Substitutions in a minibinder for an isopropylmalate dehydrogenase-like domain

The starting design is a 69-residue minibinder that rests two strands and a helix against its target, an isopropylmalate dehydrogenase-like domain-containing protein. All structures and outcomes here are computed predictions, and none comes from a laboratory measurement.

Target sequence: MSKIKAGPVVDVLGDEMTRIIWDLIKNKLVLPLLDIKLHTYDLGIEYRDKTEDQVTIDCANAIKKYNVAIKCATITPDEKRVEEFKLKKMW

Starting design: GPRRLRRVATFRFNGKTIEIITRDPDDPSAARILRRLREFERDRKDDVLRELRRIIPDASLEIVLYDER

Backbone model:
Amino acid sequence: MSKIKAGPVVDVLGDEMTRIIWDLIKNKLVLPLLDIKLHTYDLGIEYRDKTEDQVTIDCANAIKKYNVAIKCATITPDEKRVEEFKLKKMW
Amino acid sequence: GPRRLRRVATFRFNGKTIEIITRDPDDPSAARILRRLREFERDRKDDVLRELRRIIPDASLEIVLYDER
């Protein structure tokens, strides 16, 4: 099946674990099916801290420009506690 | 997350969420993505999941489409 061109899409990278899952989905699903140009922004905690949140502003401006974005969900404090609890139980 | 963005689709992969979002649900790129994802779910999901399971044997994939128009 030939790729169908979609417009530019903002790619919002999250924390390391969600990034690994996104790479699998991106390479196995998104890119083979769509001819899209990704504009990638690293919103992981380390890079946001390194740039004093400038990358977050740049990402928001890109979304205003391109309208469509793909992101791994940012983990809220409550979701982080649930994820940690599940991991501990797996031990 | 941005307060003004609308969800177009969600992938749940082994409990982790990946969202496709847009400022404008009528945007042509969002509409094309929705159409492709409907075709993908119908035609290719099982094959892609089989390939993913070669890397992560317990892989699971759920796709939710948000067509609010």

The binder's second strand pairs with a target strand, forming backbone hydrogen bonds to target Ala69, Lys71 and Ala73. Binder Phe11, Phe13 and Ile18 cover a hydrophobic patch that includes target Ile21, Trp22, Ile25 and Leu29. Binder Arg23 reaches from a loop to target Lys64 and Asn67, while the binder's helix lies across target Leu24, Lys28, Leu33 and Leu34. Below, residues belong to the binder unless marked as the target's.

Design 1. Problem: Does predicted binding rise after Phe11Tyr+Leu52Met? Solution: No, it falls. In the starting design, Phe11 on the first strand rests against target Leu29, and Leu52 on the helix against target Lys28. The variant cannot be placed reliably on the target. A hydroxyl in a hydrophobic patch or a more flexible methionine could be responsible.

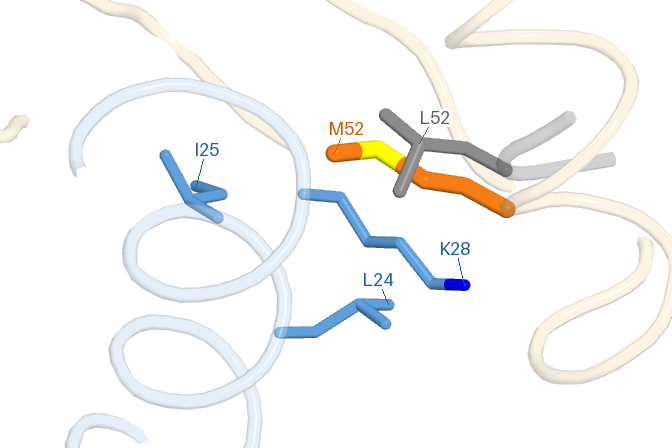
Leu52Met near target Leu24, Ile25 and Lys28, with the old side chain gray, the new one orange and target residues blue. In every panel, a dashed line is a polar contact in that particular model; the text counts only contacts that most of the models share.

Design 2. Problem: Relative to the working design, is Arg23Glu+Arg36Tyr a tighter or a looser binder? Solution: Looser, by prediction. Arg23 hydrogen-bonds to target Lys64 and Asn67, and Arg36 on the helix to the backbone of target Leu33. No dependable bound arrangement emerges after the change. Losing the arginines' long hydrogen-bond donors may matter, though the two effects cannot be separated.

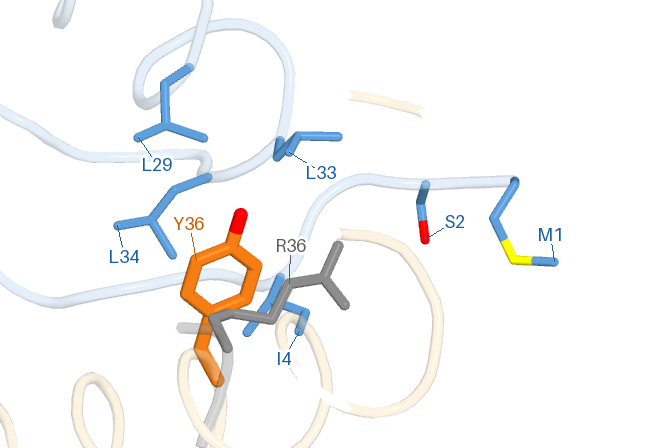
Arg36Tyr beside target Ile4, Leu33 and Leu34.

Design 3. Problem: Is Phe11His+Glu51Lys worth pursuing for binding? Solution: No, it is predicted to bind worse, and its position on the target is uncertain. Histidine is more polar than the phenylalanine that meets target Leu29. Glu51 on the helix only grazes target Lys28, but a lysine there could bring like charges together.

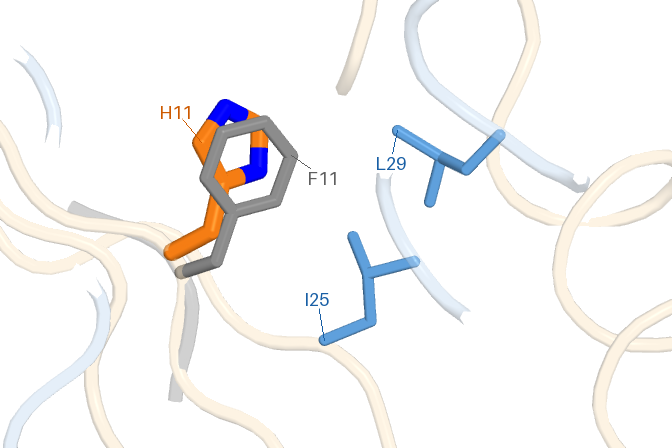
Phe11His with target Ile25 and Leu29.

Design 4. Problem: Does Ile18Ser raise predicted binding? Solution: No, it lowers it. Ile18 projects from the second strand against target Trp22, Ile25 and Cys72, and with serine the binder finds no clear placement. This lone substitution suggests that the patch needs hydrophobic bulk, which a small polar side chain cannot supply.

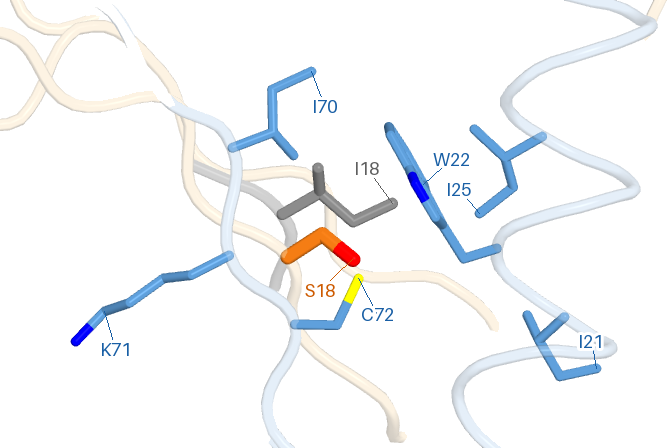
Ile18Ser among target Trp22, Ile25 and Cys72.

Design 5. Problem: Is Asp47Glu+Leu52Ile tighter or looser than the working design? Solution: Tighter, as modelled, and it becomes the working design. On the helix, position 47 makes no lasting contact in either form, and Ile52 meets target Lys28 as leucine did. Elsewhere, Leu5 gains contact with target Trp91, and Ser29 and Ile33 with target Ala6. The binder may settle differently, but neither substitution can be credited alone.

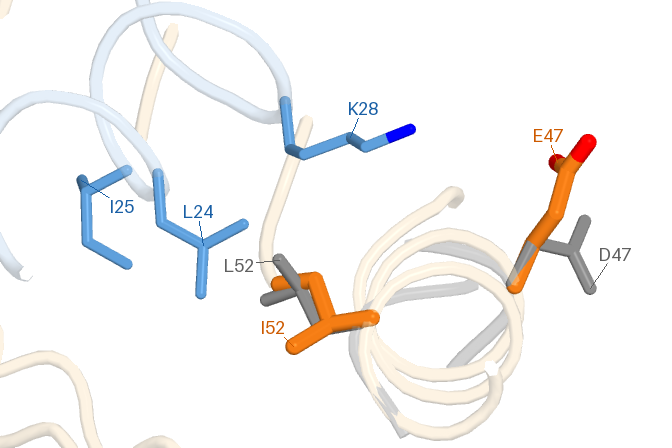
Asp47Glu+Leu52Ile with target Leu24, Ile25 and Lys28.

Design 6. Problem: Is Arg32Glu+Val48Ile worth taking further? Solution: No, computed binding is worse. From the helix, Arg32 touches target Ile4 and hydrogen-bonds to the backbone of target Lys5, while Val48 leans on target Lys28. The variant's contacts are unresolved. Glutamate cannot replace arginine as a donor, which is one possible cause; the added bulk of isoleucine is another.

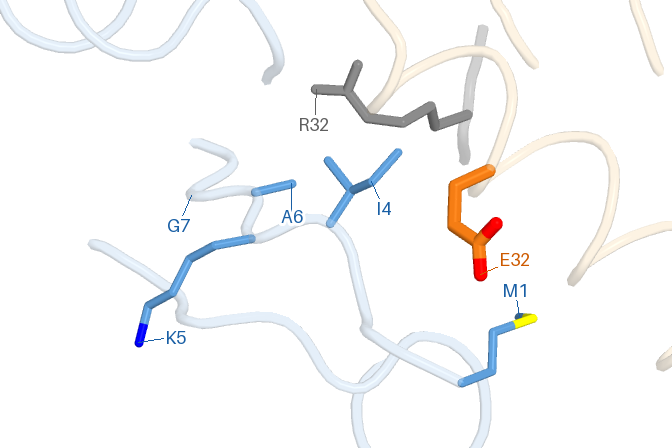
Arg32Glu near target Ile4, Lys5 and Ala6.

Design 7. Problem: Does modelled binding rise after Ile21Leu? Solution: No, it falls. Leu21 on the second strand keeps the backbone hydrogen bond to target Ala69 and the contact with target Lys71, but no longer packs against that alanine. Leu5 also parts from target Trp91. The two side chains are equal in size, so isoleucine's branch near the backbone, which suits strands, probably makes the difference.

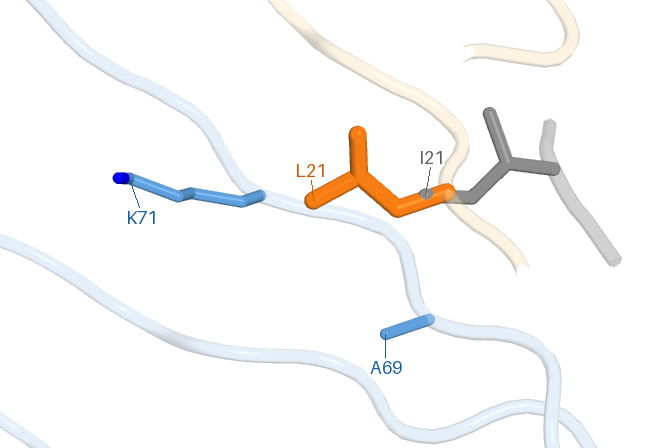
Ile21Leu beside target Ala69 and Lys71.

Design 8. Problem: Does Lys16Tyr+Ile33Tyr make a tighter or a looser binder? Solution: A looser one is predicted. Lys16 on the second strand lies against target Ile21 and Ile75, and Ile33 on the helix against target Ala6 and Leu34. A bulky ring might crowd either site, but the new complex is too uncertain to show this.

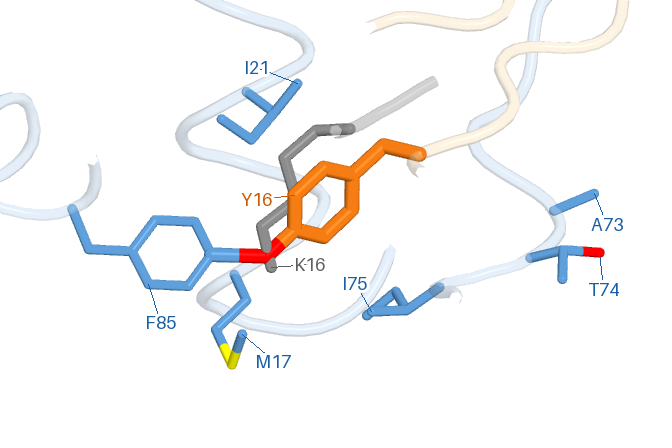
Lys16Tyr with target Met17, Ile21 and Ile75.

Design 9. Problem: Is Arg23Ala+Glu39Lys worth pursuing? Solution: No, it is predicted to bind far worse, with no reliable placement. Arg23 lies along target Ile63, Lys64 and Asn67 and hydrogen-bonds to the backbone there, whereas Glu39 on the helix merely brushes target Met1. Cutting the arginine back to a methyl group seems the likelier cause, although the charge reversal may contribute.

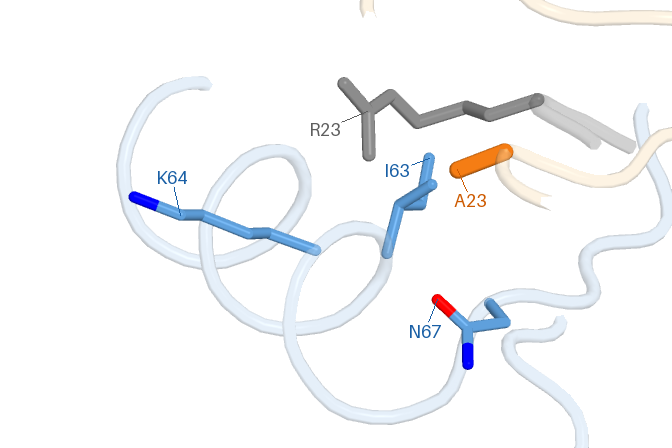
Arg23Ala beside target Ile63, Lys64 and Asn67.

Design 10. Problem: Does predicted binding rise after Thr17Ser? Solution: Yes, it rises, and Ser17 joins the working design. Serine keeps the second strand's backbone pairing with target Ala73 but drops threonine's additional hydrogen bond to that residue. Elsewhere, Phe11 gains contact with target Val30. These contacts do not clearly explain why removing a methyl group helps.

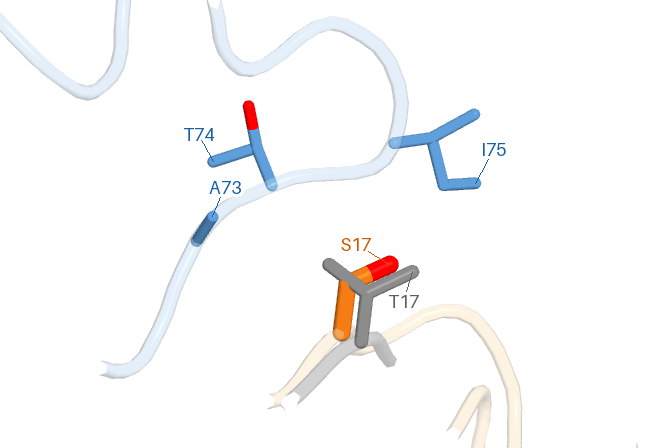
Thr17Ser alongside target Ala73, Thr74 and Ile75.

Design 11. Problem: Against the working design, is Arg36Val+Ile52Val tighter or looser? Solution: Looser, in the prediction. Val36 still meets target Ile4, Leu33 and Leu34, but lacks arginine's hydrogen bonds to the backbone of target Ser2 and Leu33. Val52 keeps target Leu24 and loses target Lys28. Shorter reach at either position could account for the decline.

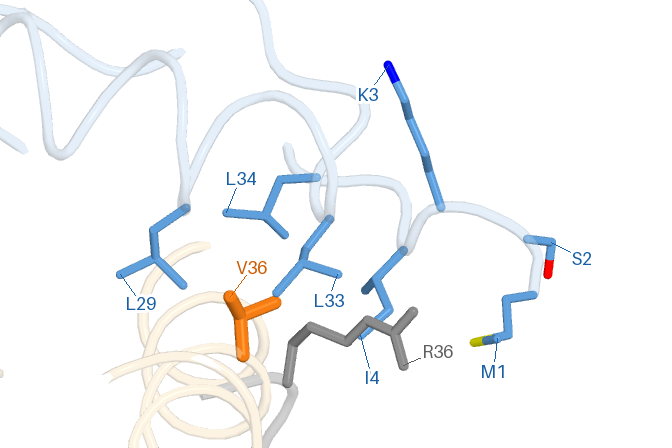
Arg36Val with target Ser2, Ile4, Leu33 and Leu34.

Design 12. Problem: Is Lys16Glu+Ile33Val worth keeping for binding? Solution: No, it is expected to bind worse. Glu16 stays against target Ile21 and adds a salt bridge to target Arg81. The smaller Val33, however, loses target Leu34 and only skims target Ala6, and Arg23 loses its hydrogen bond to target Lys64. The new charge pair apparently does not make up for these losses.

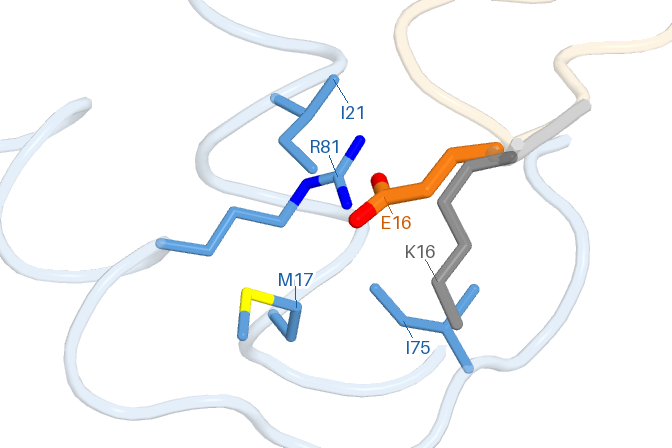
Lys16Glu near target Ile21 and Arg81, with the old binder superimposed on the new pose.

Design 13. Problem: Does computed binding rise after Ser29Thr+Glu41His? Solution: Yes, and both helix substitutions enter the working design. Ser29 hydrogen-bonds to the backbone of target Gly7; Thr29 bonds to that of target Ala6 instead and nestles against both residues. His41 makes only glancing contact with target Leu29. Elsewhere, Phe11 gains target Trp22, and Phe13 and Ile18 gain target Thr18, while some other contacts lapse. Threonine plausibly helps by adding a methyl while keeping the hydroxyl, but it is not tested alone.

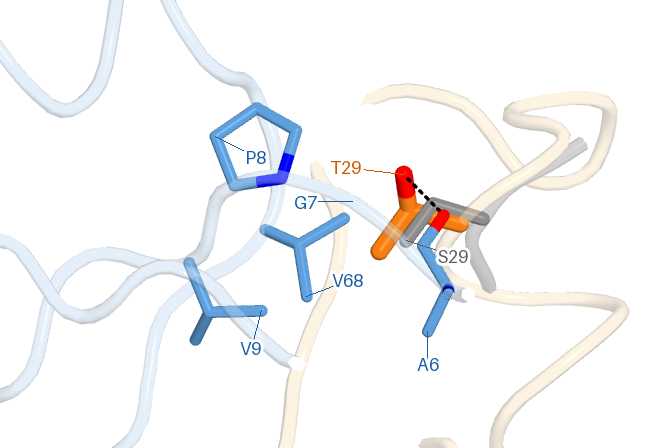
Ser29Thr beside target Ala6, Gly7 and Pro8.

Design 14. Problem: Is the Arg36Leu variant a tighter or a looser binder? Solution: Looser, as modelled. Leucine preserves the contacts with target Ile4, Leu33 and Leu34, but its side chain cannot hydrogen-bond to the backbone of target Ser2 or Leu33. Thr29 and Arg32 also lose their bonds to target Ala6. This single change suggests that arginine's polar tip supplies something that packing alone does not.

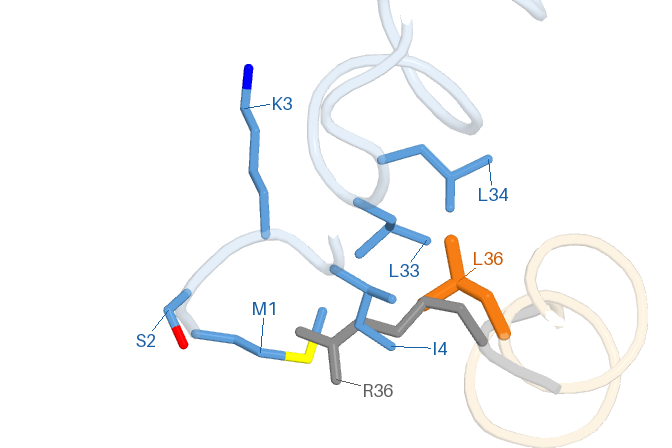
Arg36Leu among target Ser2, Ile4, Leu33 and Leu34.

Design 15. Problem: Is Arg44Trp+Ile55Met worth pursuing? Solution: Not for binding, which is predicted to stay about the same, so the working design stands. On the helix, Trp44 gives up arginine's hydrogen bond to target Lys28 and contact with target Leu29, and lies against target Met1, Pro32 and Leu33 instead. Met55 loses isoleucine's faint contacts. The gains and losses may roughly cancel.

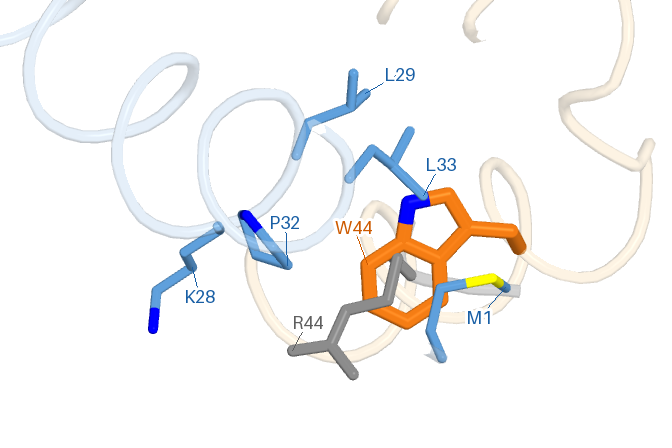
Arg44Trp with target Met1, Lys28, Leu29, Pro32 and Leu33.

Design 16. Problem: Does predicted binding rise after Phe11Gly+Ile20Val? Solution: No, it falls steeply, and no trustworthy complex emerges. Phe11 covers target Trp22, Ile25 and Leu29, while Ile20 on the second strand only grazes target Val68, Ala69 and Ile70. Glycine removes the ring and may loosen the first strand, making it the likelier, though unproven, cause.

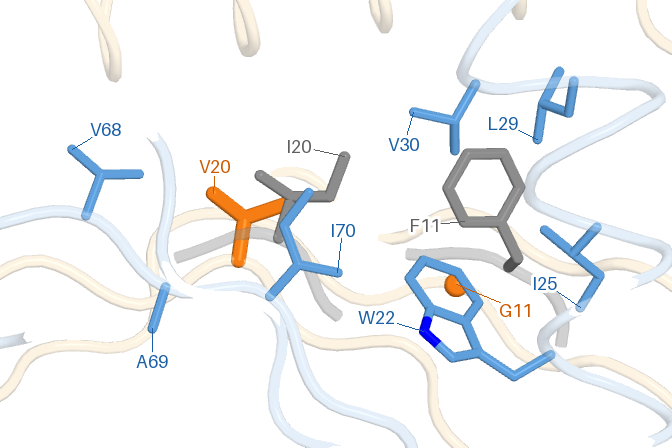
Phe11Gly+Ile20Val with target Trp22, Ile25, Leu29 and Ile70.

Design 17. Problem: Is Phe11Trp+His41Asn tighter or looser than the working design? Solution: Far looser, by prediction. Trp11 keeps target Ile25 and Leu29 but exchanges target Trp22 for target Val30, and Phe13 and Ile18 lose target Thr18. Asn41 lacks histidine's light touch on target Leu29. The larger ring may disturb its neighbours, though the contacts do not fully explain so large a drop.

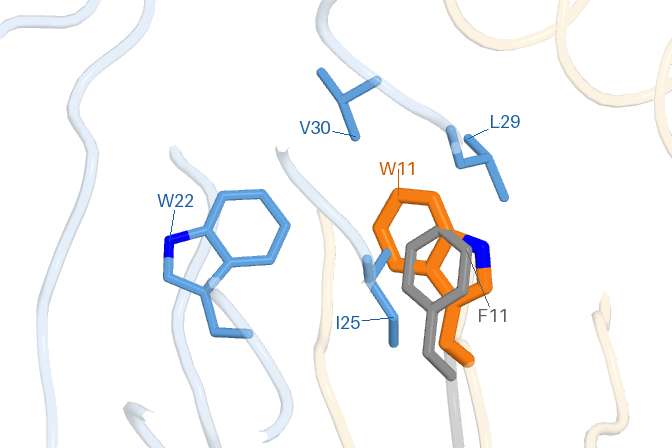
Phe11Trp among target Trp22, Ile25, Leu29 and Val30.

Design 18. Problem: Is Gly15Tyr+Glu51Met worth taking further? Solution: Not for binding; predicted affinity is essentially unchanged, and neither substitution is kept. Tyr15, in the loop between the strands, gains a hydrogen bond with target Ile75, but through its backbone rather than its side chain. Met51 meets target Leu24 and Lys28 just as glutamate does. Neither side chain appears to add much.

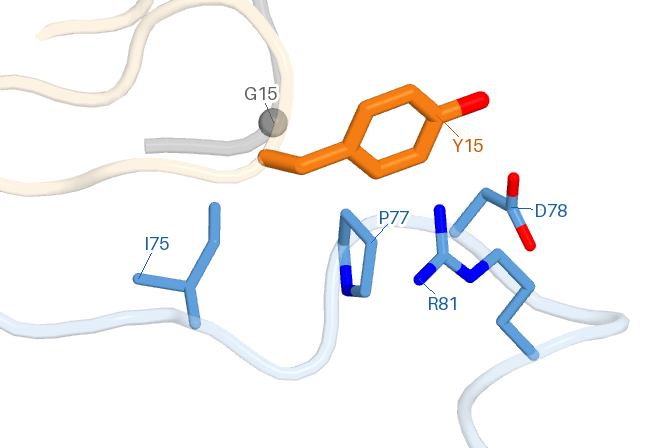
Gly15Tyr near target Ile75, Pro77, Asp78 and Arg81.

The best overall is design 13, which carries Thr17Ser+Ser29Thr+Glu41His+Asp47Glu+Leu52Ile. It is predicted to bind far better than the starting design, and its interface is modelled with confidence.

Final design: GPRRLRRVATFRFNGKSIEIITRDPDDPTAARILRRLREFHRDRKDEVLREIRRIIPDASLEIVLYDER

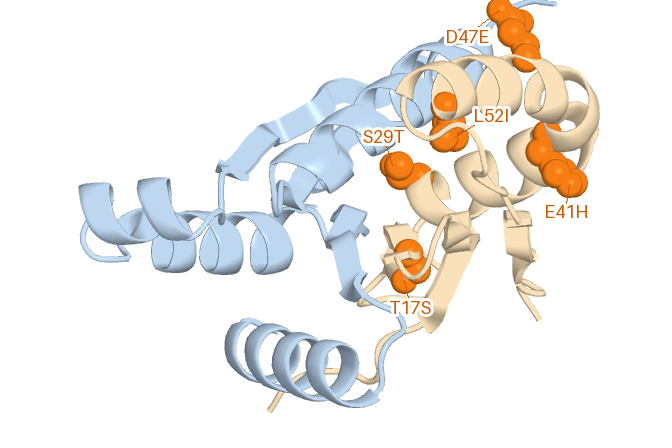
The whole final complex, with the target pale blue, the binder pale orange and the side chains that differ from the start as orange spheres.

What does this target want from a binder? The predictions favor a strand paired with target Ala69, Lys71 and Ala73, backed by hydrophobic side chains over target Trp22, Ile25 and Leu29. On that strand, single substitutions favor serine over threonine at 17, isoleucine over serine at 18 and isoleucine over leucine at 21, while Glu19 supplies a salt bridge to target Lys71. Phenylalanine appears to suit position 11, although every replacement there comes with a second substitution.

Around this core, the predictions favor side chains that both pack and hydrogen-bond to the target's backbone: Arg36 most clearly, and probably Arg23 and Thr29. The best design also has isoleucines at 33 and 52, which hold the helix against hydrophobic target residues.

The predictions argue against shrinking the hydrophobic core, making it polar, or replacing the arginines at 23 and 36. Designs that introduce a tyrosine, a tryptophan or a new salt bridge bring no predicted gain here, whereas the improved ones rely mostly on small changes of shape that keep the main contacts in place.